# Designing a nanobody against an acyl carrier protein

Target, an acyl carrier protein from Actinomycetes: MPSPPSPDEFLTVLEDAYEAAKRIRRTIRMEDDIARGLGIDSLDAMELLLVLEQTYGAALIDAPAIADVETVGDLYDLLVPLTGPSP

Starting nanobody, numbered sequentially along the chain: EVQLVESGGGLVQPGGSLTLSCAASGFTSGNYAMAWYRQAPGKKRELVAGINSDGSTKYMDSVKGRFTISRDNAKNSVYLQMNSLRAEDTAVYYCATLQIVEVDGRSRLHVLWGQGTLVTVSS

Every structure and binding outcome described here is computed rather than measured.

## Step 1

Q: How would you describe the impact of binder mutations S107N and L109I on binding?

A: Negligible, most likely. In the binder's CDR3 loop, N107 adds a hydrogen bond to target D33, and I109 reaches target V69 as well as I66. Binder R108 loses its salt bridge to target E70, perhaps cancelling these gains. The starting design remains the baseline, the best design so far.

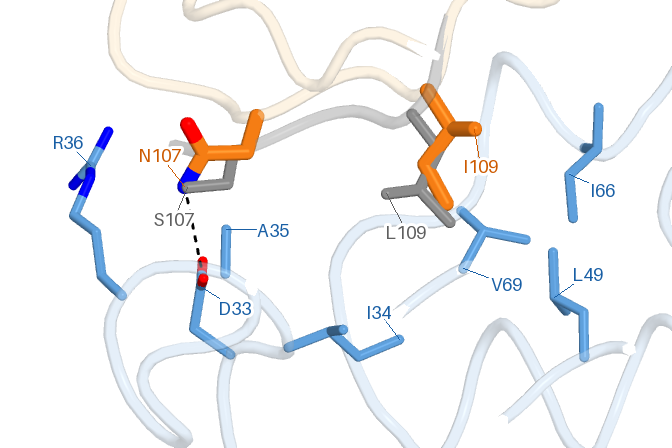
S107N and L109I near target D33, A35, I66 and V69, with old side chains gray, new ones orange and target residues blue. Each close-up shows one of several predicted models, with close polar atoms joined by dashes; the text follows the consensus of the predictions, so the two can differ.

## Step 2

Q: Is the nanobody a worse binder than the baseline after K58R and V111G?

A: No, it is predicted to bind better. In CDR2, K58 pairs with target D44 and E47, whereas R58 pairs with D41 and D44, which may suit arginine's broad charged tip. G111 gives up valine's packing against target I61 and I66, while binder W113 gains contact with target L50. Either mutation could be responsible, and both enter the baseline.

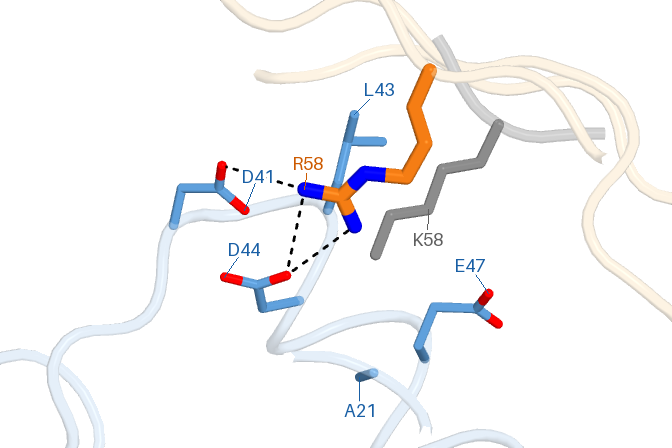
K58R near target D41, L43, D44 and E47.

## Step 3

Q: How do N52R, L98K and E102Y change binding?

A: They erode predicted binding severely. The model cannot place this binder reliably, so its contacts are unknown. In the baseline, binder N52 hydrogen-bonds to target D41, binder L98 rests against target S42, A45 and M46, and binder E102 pairs with target R36. Burying a charge at position 98 is one plausible cost. The baseline stays.

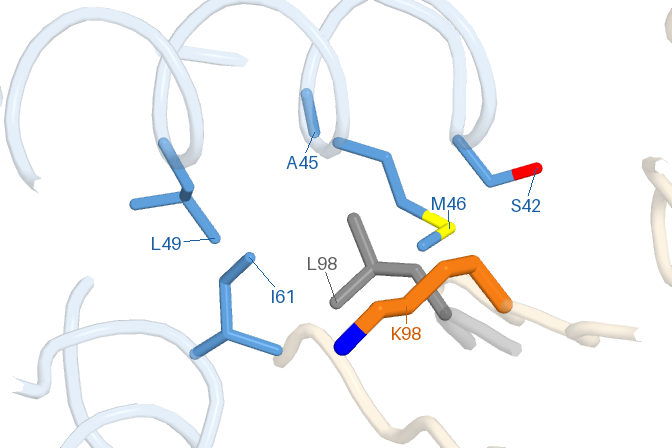
L98K with target S42, A45 and M46.

## Step 4

Q: What impact do N52L and G111L have on binding?

A: Negative, most likely. Binder L52 still touches target D41 and L43, but its side chain cannot make asparagine's hydrogen bond. Binder L111 reaches target I61, while W113 loses target L50 and D62, suggesting that bulk at 111 disturbs nearby packing. Neither mutation is kept.

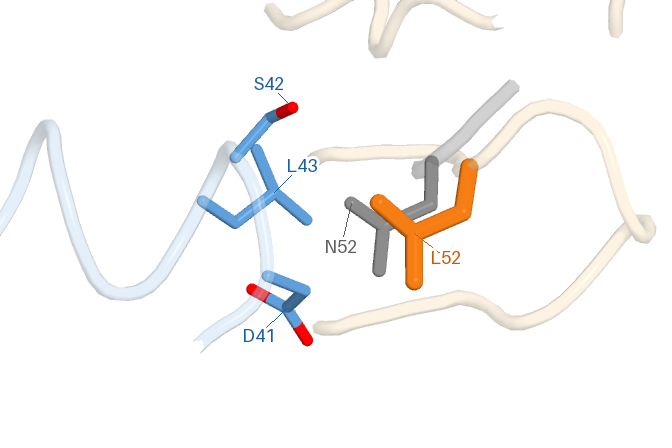
N52L beside target D41, S42 and L43.

## Step 5

Q: Do N52G, R58L and L98Y make a worse binder than the baseline?

A: Yes, it is predicted to bind far worse. G52 loses the hydrogen bond to target D41, and L58 loses both salt bridges. The binder shifts, with Y98 leaving target S42 and A45 and hydrogen-bonding to E53 and the I61 backbone. Lost polar anchors and a larger ring may together unseat it. All three are dropped.

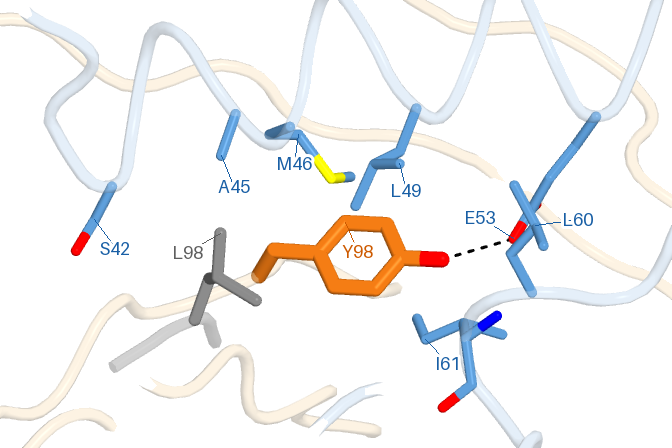
L98Y among target M46, L49, E53 and I61.

## Step 6

Q: Briefly, how do binder mutations A35I, N52K and A96M change binding?

A: They weaken it in the prediction. Binder I35 and M96 pack more widely around target M46 than the alanines do. K52 forms a salt bridge to target D41 as R58 loses its own, and binder Y37 and W113 lose target L50. The new contacts seem to displace useful ones, and the baseline holds.

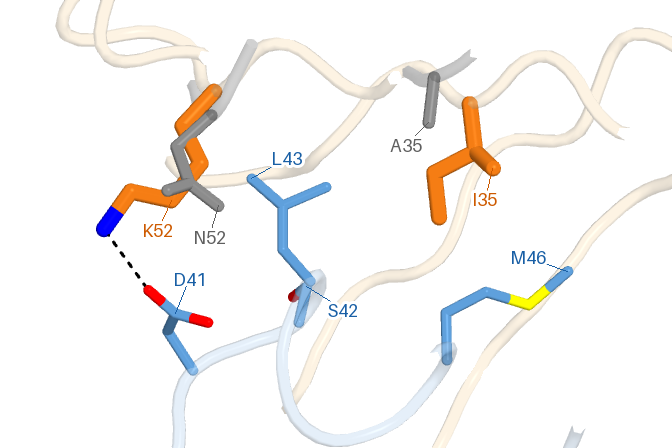
N52K and A35I near target D41, L43 and M46.

## Step 7

Q: How would you describe the impact of N52E, S107I and L109I?

A: Positive, most likely. E52 trades a hydrogen bond to target D41 for one to the L43 backbone, despite D41's like charge nearby. I107 extends its packing from target A35 to R36. I109 keeps target I66 and adds a backbone hydrogen bond with A67. These gains may outweigh the repulsion, and all three mutations carry forward.

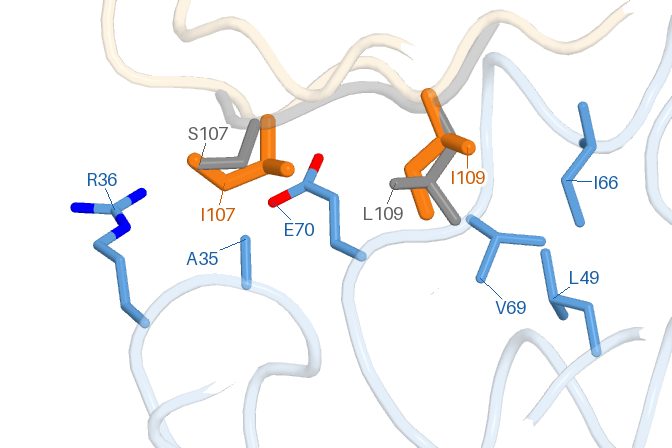
S107I and L109I near target A35, R36 and I66.

## Step 8

Q: Is binding worse than the baseline's after E52G and Q99A?

A: Yes, it is expected to be worse. G52 loses the packing against target D41 and L43, along with the backbone hydrogen bond. Binder position 99 only grazes target S42 either way, so position 52 is the likelier cause. Both mutations are discarded.

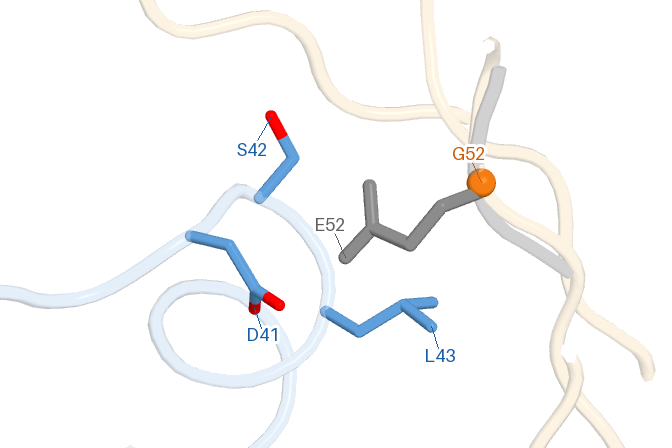
E52G beside target D41, S42 and L43.

## Step 9

Q: In short, what do I109T and L112M do to binding?

A: They leave predicted binding about as is. Like isoleucine, T109 touches target I66 and bonds to A67 through its backbone. Binder position 112 stays at the fringe of target I61 and D62. The baseline is unchanged.

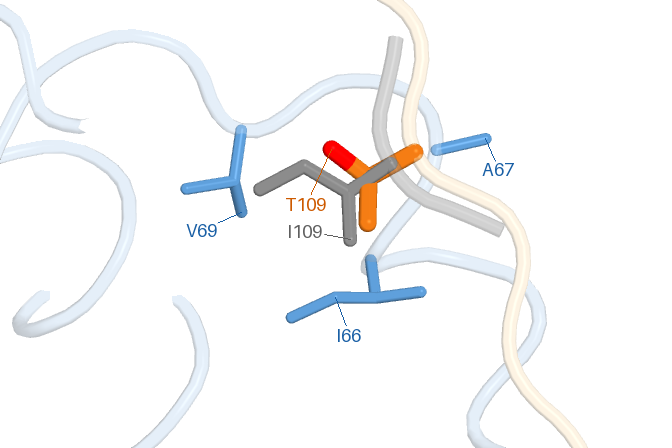
I109T near target I66, A67 and V69.

## Step 10

Q: What is the impact of R58K, I109R and G111A?

A: Strongly negative, most likely. K58 keeps the salt bridge to target D44 but not to D41. R109 exchanges packing against target I66 for a hydrogen bond to the V69 backbone. A111 meets target I61, while binder Y37 loses its hydrogen bond to target E47. The causes cannot be separated, and nothing is kept.

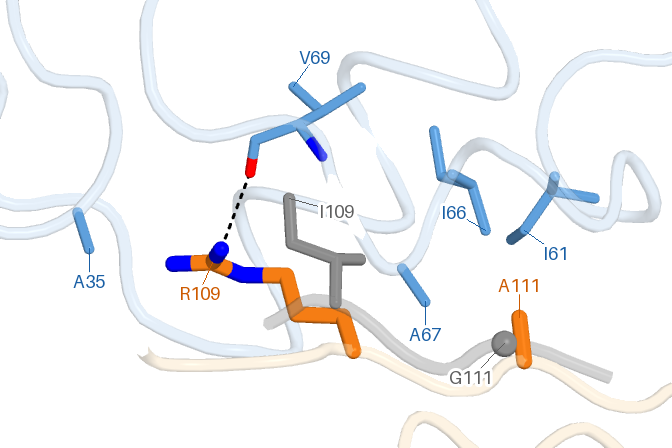
I109R and G111A near target I61, I66 and V69.

## Step 11

Q: Is the binder worse than the baseline after S29F, E52N, I107Y and G111F?

A: Yes, its modelled binding is far worse. F29 stays off the interface, N52 loses the bond to target L43's backbone, and Y107 keeps target R36 but not A35. F111 presses against target M46 and I61 as binder Y37 loses its M46 packing and E47 hydrogen bond, which suggests crowding. The baseline stands.

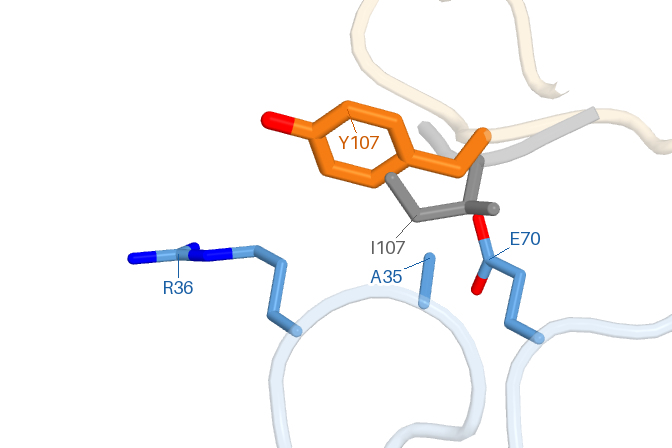
I107Y near target A35, R36 and E70.

## Step 12

Q: How do S29F, S53P and Q99G change binding?

A: They leave computed binding much the same. Binder positions 29 and 53 make no lasting target contact before or after, and G99 loses only a glancing touch on target S42. None is adopted.

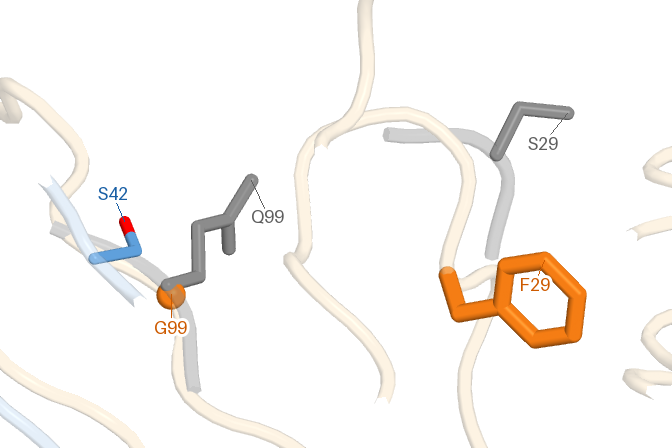
Q99G and S29F, shown with target S42.

## Step 13

Q: How would you describe the impact of Q99G and V103E?

A: Positive, most likely. Binder position 99 still only grazes target S42, position 103 remains off the interface, and binder E102 loses its salt bridge to target R36. The contacts do not explain the gain. Both mutations join the baseline.

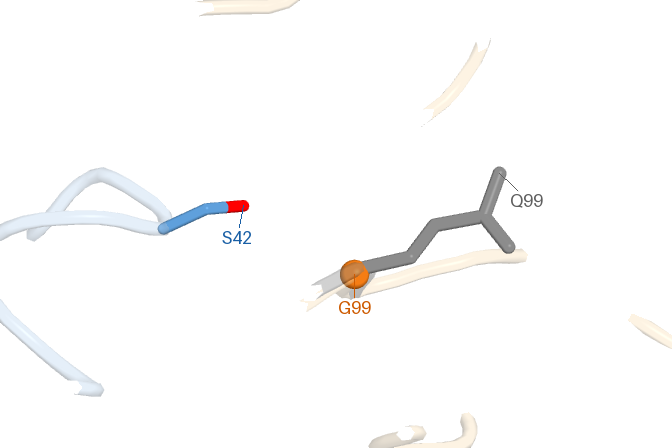
Q99G near target S42.

## Step 14

Q: Do A33T and R106G leave a worse binder than the baseline?

A: Yes, it is predicted to bind much worse. G106 removes salt bridges to target D68 and E70. In CDR1, T33 touches target S42 as well as L43, while binder L98 loses that S42 contact. Lost charge pairing, crowding or both could be responsible. Neither mutation stays.

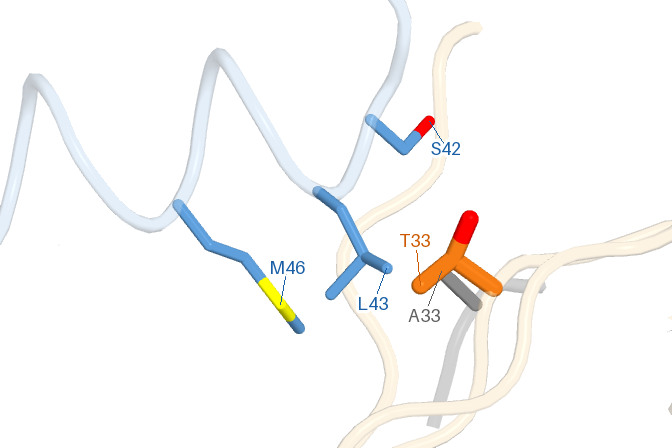
A33T beside target S42, L43 and M46.

## Step 15

Q: Briefly, how do E52N and L98M change binding?

A: They leave predicted binding roughly as is. N52 gives up hydrogen bonds to the backbone of target S42 and L43 but removes the like charge beside D41, possibly an even trade. M98 keeps target S42 and M46 and swaps A45 for I61. The baseline retains E52 and L98.

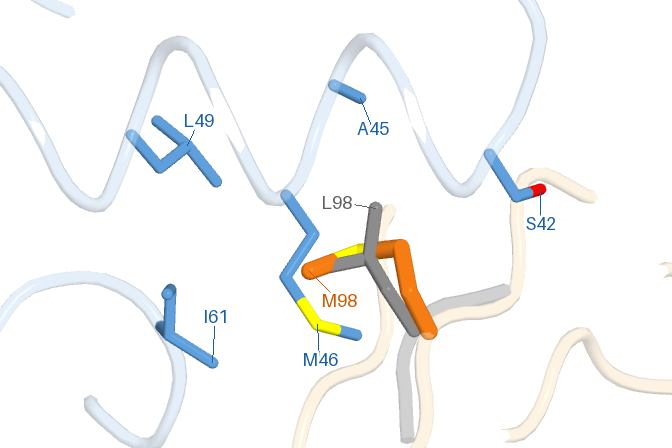
L98M among target S42, A45, M46 and I61.

## Step 16

Q: What impact do G30R, N31L, D104G and I107Y have?

A: Positive, most likely. Binder positions 30, 31 and 104 stay off the interface. Y107 lies against target A35 and R36, where the baseline's isoleucine reaches only A35, and binder R45 gains target L50. The broader ring may help, though its effect is not isolated and it also appears in step 11's setback. All four are kept.

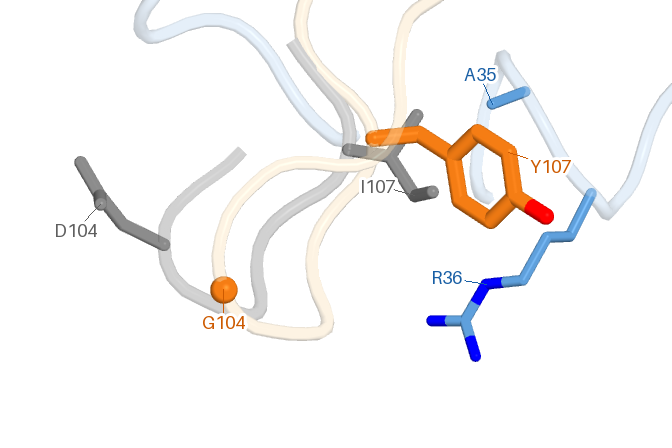
I107Y and D104G, shown with target A35 and R36.

## The best design

Step 16 gives the best design, predicted to bind far better than the start, with a confidently modelled interface. It carries G30R, N31L, N52E, K58R, Q99G, V103E, D104G, S107Y, L109I and V111G.

Final sequence: EVQLVESGGGLVQPGGSLTLSCAASGFTSRLYAMAWYRQAPGKKRELVAGIESDGSTRYMDSVKGRFTISRDNAKNSVYLQMNSLRAEDTAVYYCATLGIVEEGGRYRIHGLWGQGTLVTVSS

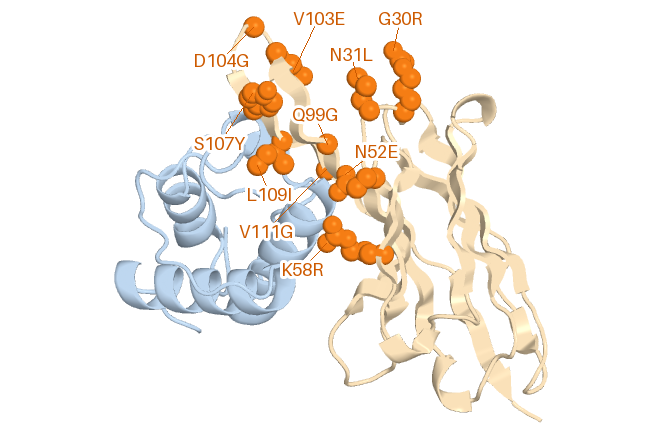
The final complex, with the target pale blue, the binder pale orange and side chains that differ from the start as orange spheres.

## What this target wants

The predictions favor nonpolar cover for target L43, M46, L50 and I61, supplied by small binder residues A33, A35 and A96, aliphatic L98 and framework aromatics Y37 and W113. Around this patch, they favor binder arginines facing target acids: R58 with D41 and D44, R106 with E70, and R108 with D68.

Binder position 52 suits a hydrogen-bonding glutamate or asparagine. Tyrosine or isoleucine at 107 fits against target A35, isoleucine or threonine at 109 fits against target I66, and glycine at 111 appears to leave room for neighboring contacts.

Because the mutations come in groups, the warnings are inferences. The predictions disfavor designs that enlarge G111, put lysine or tyrosine at 98, reduce 52 to glycine, bulk up the interface alanines, or replace R58 or R106.